# Nanobody design against a Planctomycetaceae NusG-like protein

The target was a NusG-like N-terminal domain-containing protein from Planctomycetaceae.

Target sequence: MPILKKEVDLNPANLFDEEGPLSTDEGQWWALYTRSRREKELMRRLTSKHVAFYSPIIEHQHRSPNGRLRTSYLPLFSNYVFLWGNENDRHAALTTGCVSRDLEVTEPEGLVRDLIQIRELIELGTDLTPESRIEPGSKVRVKSGMLTGRVGIVIERRGQRRLLVSVDFLQQGASVELTPCDLELLDG

Starting nanobody: QVQLQESGGGLVQAGGSLKLSCTASGLTFSTYAMGWFRQIARKKREFVASISAITGYTNYLDSVKGRFIISRDDAKNTLYLQMNSLKPEDTAVYYCAAAPFLKHYTLAQAYEYWGQGTQVTVSS

Every structure and binding outcome here was predicted by computation, and none was measured.

Trial 1. Q109L and E112Q, in the binder's CDR3 (numbered sequentially along the chain), were predicted to stabilize the complex and entered the parent sequence. Leu109 gave up glutamine's hydrogen bond to the backbone of target Leu22 but still lay against target Glu109 and Val112. Gln112, like the glutamate before it, rested on target Arg113. Leucine may suit the nonpolar valine surface, although the two edits were not separated.

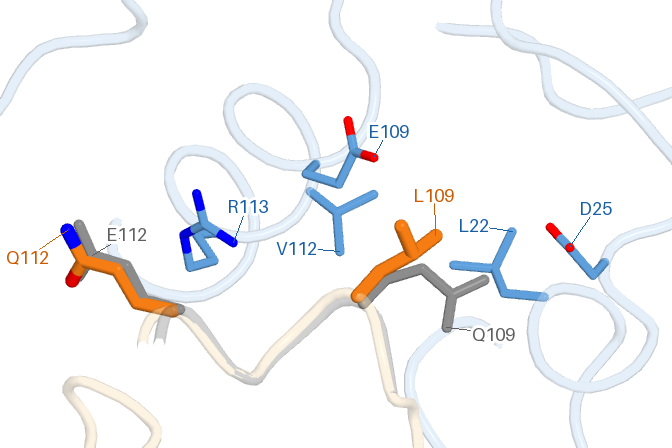
Q109L and E112Q near target Leu22, Glu109, Val112 and Arg113, with old side chains gray, new ones orange and target residues blue. Here and below, any dashes link polar atoms that lie close in one sampled model; the discussion ignores those that don't recur across predictions.

Trial 2. Y32R in CDR1, with A110F and Y111R in CDR3, was predicted to destabilize the complex severely. No reliable binding arrangement emerged. In the parent sequence, Tyr32 lay against target Arg141, Ala110 grazed target Arg113 and Ile116, and Tyr111 hydrogen-bonded through its backbone to Arg113. Repulsion between arginines or crowding by the phenylalanine could have been responsible.

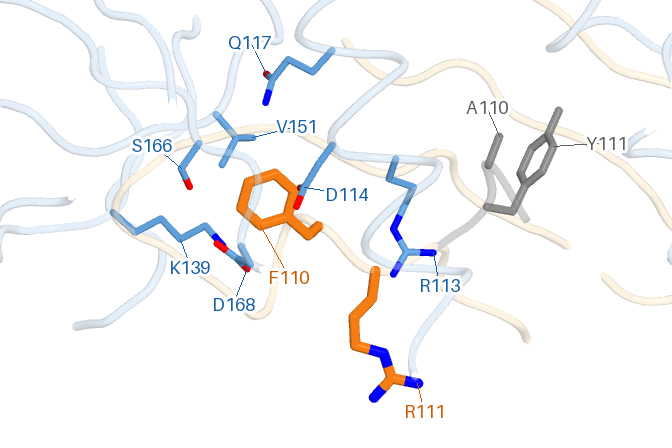
A110F and Y111R overlaid on the earlier pose, near target Arg113, Asp114 and Gln117.

Trial 3. Together, T31Y in CDR1 and K103R and L107M in CDR3 were predicted to stabilize the complex, and all were kept. Tyr31 traded threonine's hydrogen bonds to target Arg141 for packing across Arg141, Lys143 and Gly149. The salt bridge from binder position 103 moved from target Glu123 to Asp17, despite the like charge of nearby target Arg119. Met107 retained contact with target Leu22 and also reached Phe16 and Ile116. Broader packing plausibly helped, but no single edit could be credited.

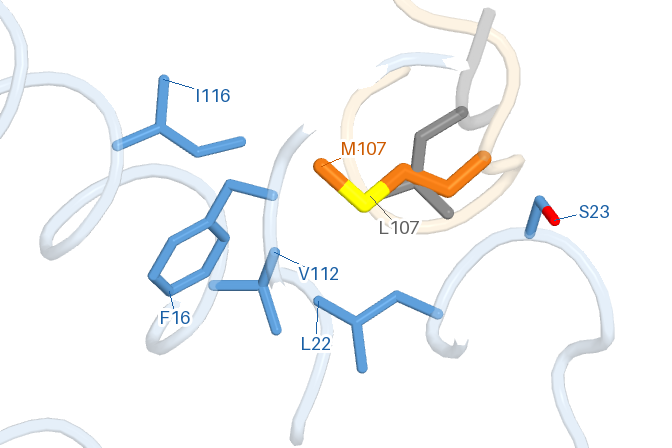
L107M among target Phe16, Leu22 and Ile116.

Trial 4. Y32F in CDR1 and F101W and Q112E in CDR3 were predicted to destabilize the complex greatly, leaving the binder's placement uncertain. Phe32 lacked the hydroxyl that probably made tyrosine's hydrogen bond to target Arg141. Tryptophan may also have been too large for the spot that binder Phe101 occupied against target Arg113, Ile116 and Gln117. Q112E merely restored the starting residue beside Arg113.

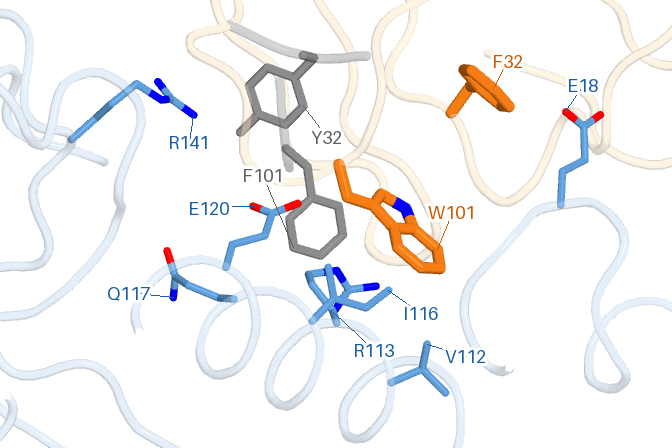
F101W and Y32F with target Arg113, Ile116, Gln117 and Arg141.

Trial 5. The CDR3 pair H104P and M107L was predicted to stabilize the complex and was carried forward. His104 had only brushed target Glu18, and proline made no consistent contact. The restored Leu107 kept target Phe16 and Leu22, exchanging Ile116 for Asp17 and Ser23, while binder Tyr105 gained packing against target Glu120. Proline may have favorably stiffened the loop, so this did not establish that leucine was preferable to methionine.

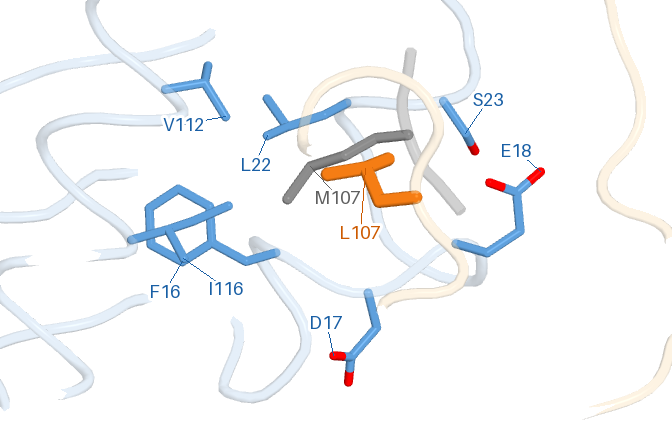
M107L beside target Phe16, Asp17, Leu22 and Ser23.

Trial 6. One edit in each CDR, Y32G, I54V and F101Y, gave a combination predicted to destabilize the complex. Gly32 lost tyrosine's light contact with target Arg141, and binder position 54 remained marginal near target Thr148. The ring at 101 kept target Ile116 and Gln117 but left Arg113 for Glu120. Binder Pro100 also lost Arg113, suggesting that poorer coverage of this arginine contributed.

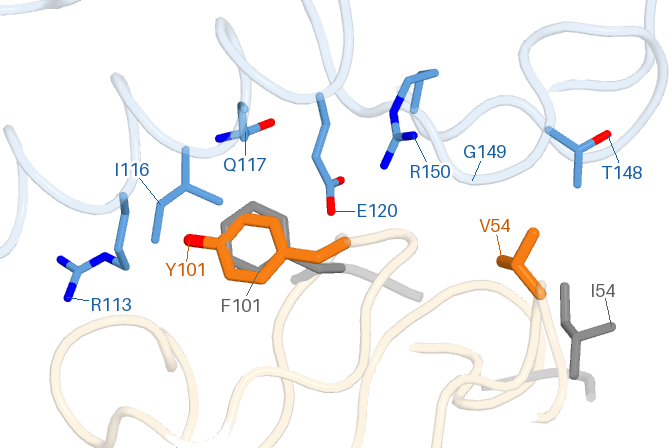
F101Y and I54V with target Arg113, Glu120 and Thr148.

Trial 7. Combining Y32M in CDR1 with L109Q and A110G in CDR3 was predicted to destabilize the complex sharply. The variant could not be placed with confidence. Binder Leu109 had nestled against target Leu22, Glu109 and Val112, whereas Tyr32 and Ala110 had made only glancing contacts. Lost nonpolar packing and a loop loosened by glycine were both possible causes.

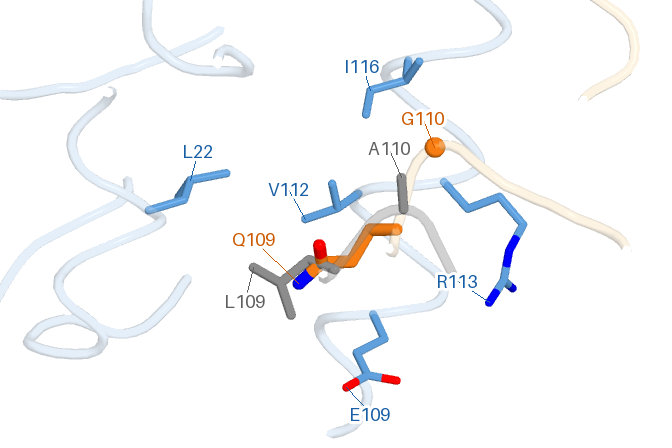
L109Q and A110G near target Leu22, Glu109, Val112 and Arg113.

Trial 8. On its own, L107F in CDR3 was predicted to stabilize the complex, and it joined the parent sequence. Phenylalanine kept leucine's contacts with target Leu22 and Ser23, gave up Phe16 and Asp17, and reached Ile116. Binder Asn59 also gained contacts with target Glu18 and Glu19. The larger ring probably bridged the hydrophobic side chains of target Leu22 and Ile116 more effectively.

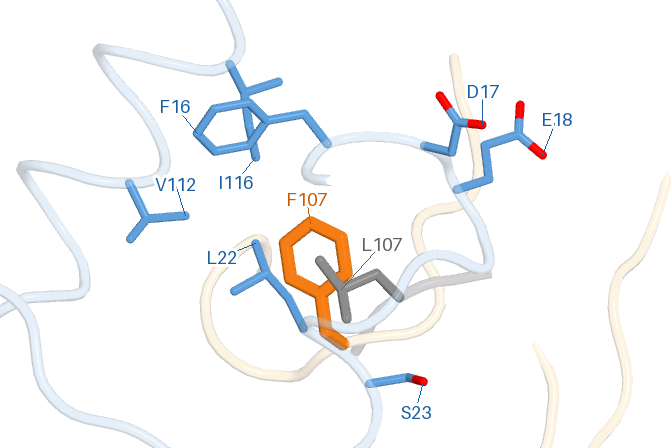
L107F among target Phe16, Leu22, Ser23 and Ile116.

Trial 9. Y32L in CDR1 and L109E in CDR3 were predicted to destabilize the complex strongly. Leu32 lost tyrosine's hydrogen bond to target Arg141, and neighboring binder Tyr31 slipped off Arg141 and Lys143. The new glutamate lost leucine's packing against target Pro108 and Val112 and sat close to the target's own Glu109. Charge repulsion likely compounded the losses in CDR1.

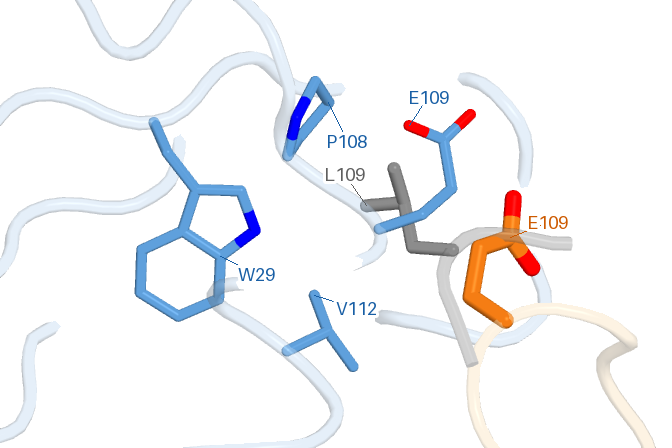
L109E beside target Pro108, Glu109 and Val112.

Trial 10. Y57W in CDR2, paired with F101Y in CDR3, was predicted to destabilize the complex by a wide margin. Tyr57 had both packed against and hydrogen-bonded to target Glu18, which tryptophan scarcely reached. Tyr101 gained a hydrogen bond to the backbone of target Arg113 but lost phenylalanine's contact with Gln117. Either loss could have outweighed the new bond.

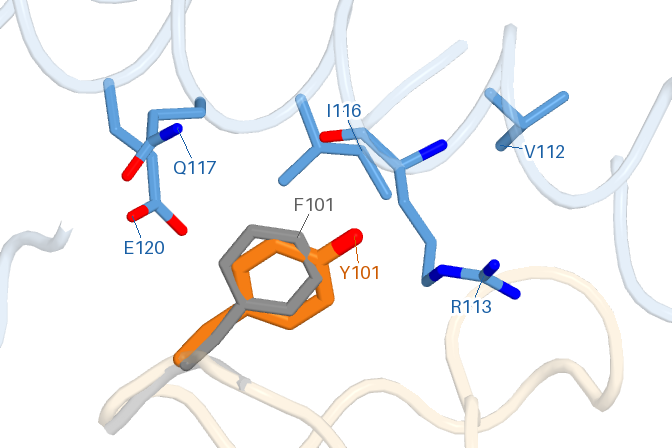
F101Y against target Arg113, Ile116 and Gln117.

Trial 11. L109F and Y111W, both in CDR3, were predicted to destabilize the complex greatly. The binder shifted on the target. Phe109 kept target Glu109 and Val112 but lost Pro108, and the backbone hydrogen bond to target Arg113 now came from binder position 109 instead of 111. In CDR1, Thr28 lost target Glu184, and Tyr31 lost target Arg141 and Gly149. The added bulk may have disturbed the fit well beyond the edited sites.

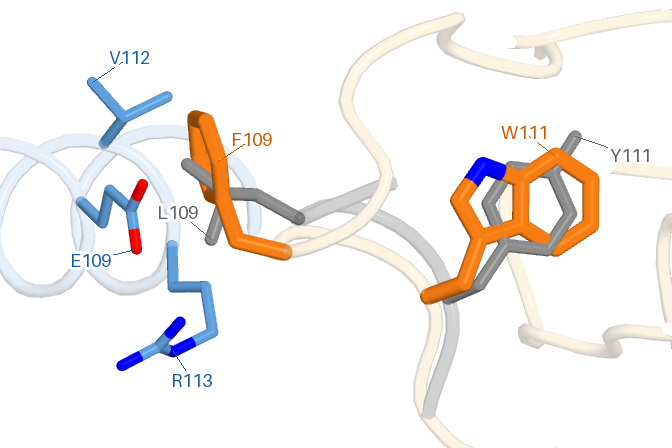
L109F and Y111W near target Glu109, Val112 and Arg113, with the old binder overlaid on the new pose.

Trial 12. The CDR3 edits F107Y, Y111T and Q112Y were predicted to destabilize the complex severely. Without a dependable model of the variant, the cause remained uncertain. Tyr107 would have brought a hydroxyl to the largely nonpolar site by target Leu22 and Ile116, while the other edits replaced two residues that had contacted target Arg113.

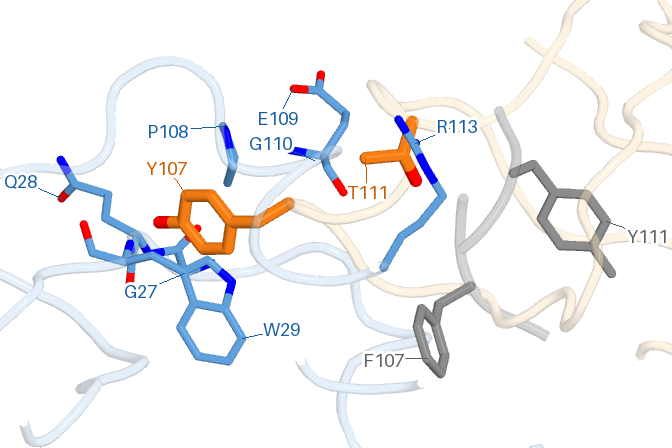
F107Y and Y111T overlaid on the earlier pose, near target Trp29, Pro108 and Arg113.

Trial 13. R103V with L109E in CDR3 was predicted to destabilize the complex heavily, and no convincing bound position was found. Valine could not replace Arg103's salt bridges to target Glu18 and Glu123, and glutamate again displaced the leucine beside target Glu109. Both edits made the loop more negative, probably a poor match for these acidic neighbors.

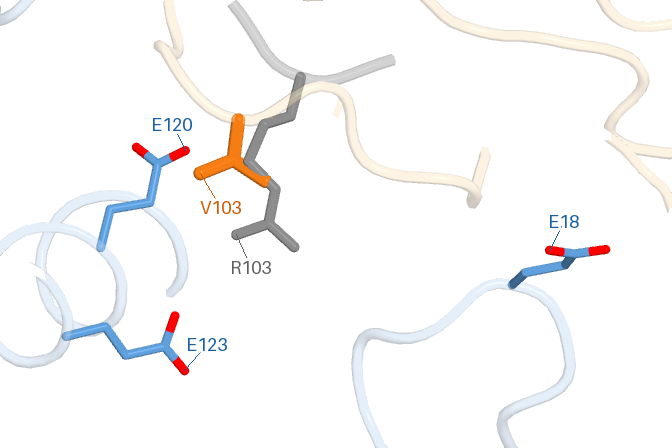
R103V with target Glu18, Glu120 and Glu123.

Trial 14. Y111F in CDR3 was predicted to leave the stability of the complex essentially unchanged, so the parent sequence kept tyrosine. Both residues hydrogen-bonded to target Arg113 through their backbone, which would explain why the hydroxyl was dispensable.

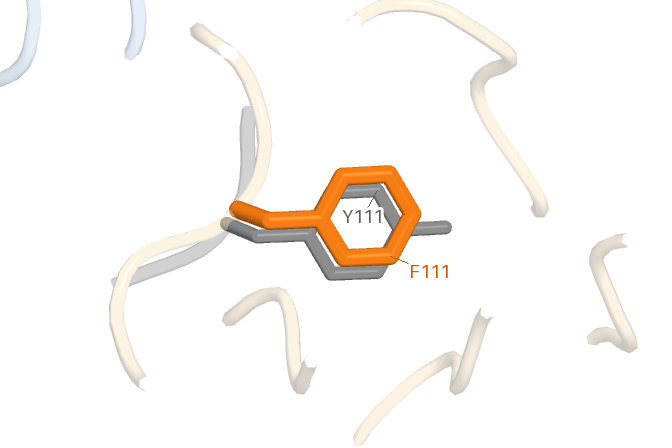
Y111F, with no target residue near enough to be drawn.

Trial 15. Y31S and Y32I in CDR1, along with N59S in CDR2, were predicted to destabilize the complex. Ser31 made only faint contacts where tyrosine had covered target Arg141, Lys143 and Gly149, and Ile32 lost the hydrogen bond to Arg141. Ser59 bonded to target Glu19, whereas asparagine had bonded to Glu18. Losing both aromatic rings was a plausible cause, though not separable from the CDR2 edit.

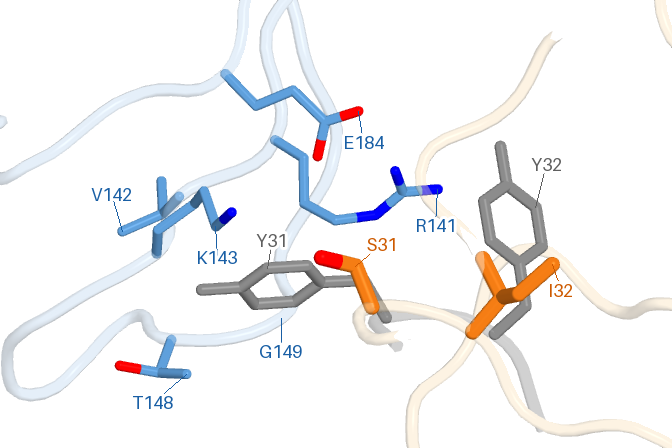
Y31S and Y32I facing target Arg141, Lys143 and Gly149.

Trial 16. The single CDR3 edit F101V was predicted to destabilize the complex drastically. Phenylalanine had spanned Arg113, Ile116 and Gln117 on a target helix, but valine reached only Ile116. Binder Asn59 and Arg103 also lost contacts with target Glu18, and new packing by binder Tyr105 and Phe107 did not compensate. Hydrophobicity alone was apparently insufficient without the ring's reach.

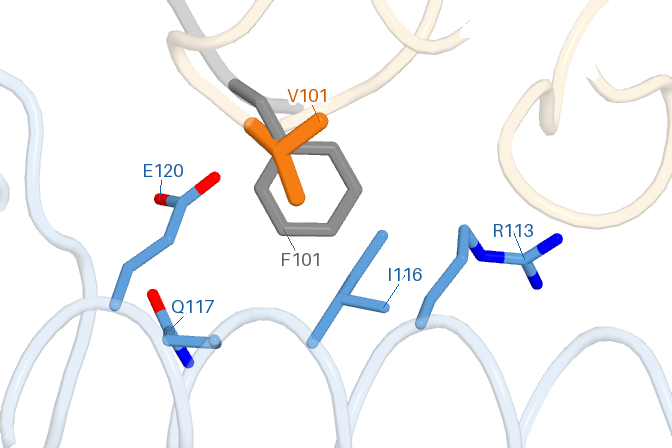
F101V against target Arg113, Ile116 and Gln117.

Trial 17. Y31N in CDR1, with A110P and Q112M in CDR3, was predicted to destabilize the complex greatly. No trustworthy arrangement resulted. Asparagine probably could not reproduce tyrosine's broad contact with target Arg141, Lys143 and Gly149. Proline may have distorted the loop beside target Arg113, where binder Gln112 had also rested.

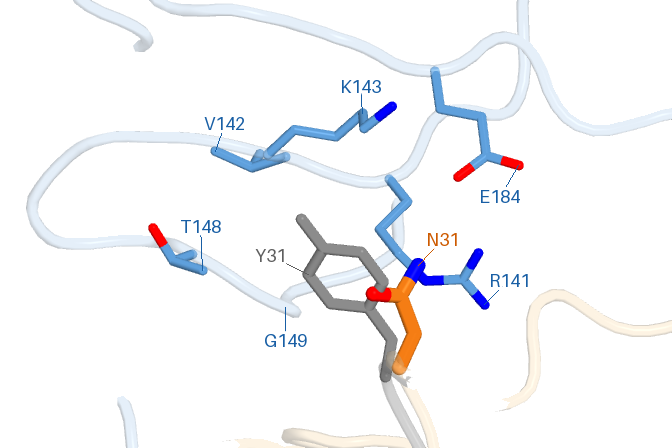
Y31N overlaid on the earlier pose, near target Arg141, Lys143 and Gly149.

The best design came from trial 8 and carried T31Y, K103R, H104P, L107F, Q109L and E112Q. Together, these edits were predicted to stabilize the complex greatly relative to the start.

Final sequence: QVQLQESGGGLVQAGGSLKLSCTASGLTFSYYAMGWFRQIARKKREFVASISAITGYTNYLDSVKGRFIISRDDAKNTLYLQMNSLKPEDTAVYYCAAAPFLRPYTFALAYQYWGQGTQVTVSS

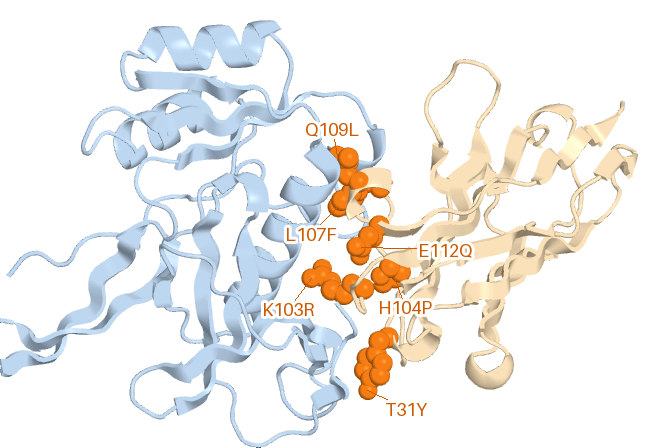
The final complex, with the target pale blue, the binder pale orange and side chains that differ from the start as orange spheres.

The predictions favored a binder whose CDR3 laid nonpolar side chains along target Pro108 to Gln117 and against nearby Leu22. Single edits gave the clearest evidence, preferring phenylalanine to valine at binder position 101 and to leucine at 107. Leucine at 109 was supported only by combined edits, and position 111 accepted tyrosine or phenylalanine.

Around this core, the favored binder met target Glu18 with Tyr57, Asn59, Arg103 and Thr106, target Glu120 with Tyr105, and target Glu123 with Arg103, supplying hydrogen bonds and positive charge to an acidic surface. Its Tyr31 and Tyr32 engaged target Arg141. Every replacement of Tyr32 fared worse, though always alongside other edits.

The predictions argued against shrinking binder Phe101. More tentatively, because the edits came in groups, they disfavored tyrosine or tryptophan at 101, an acidic or bulkier residue at 109, small polar residues at 31, loss of the positive charge at 103, and replacement of Ala110.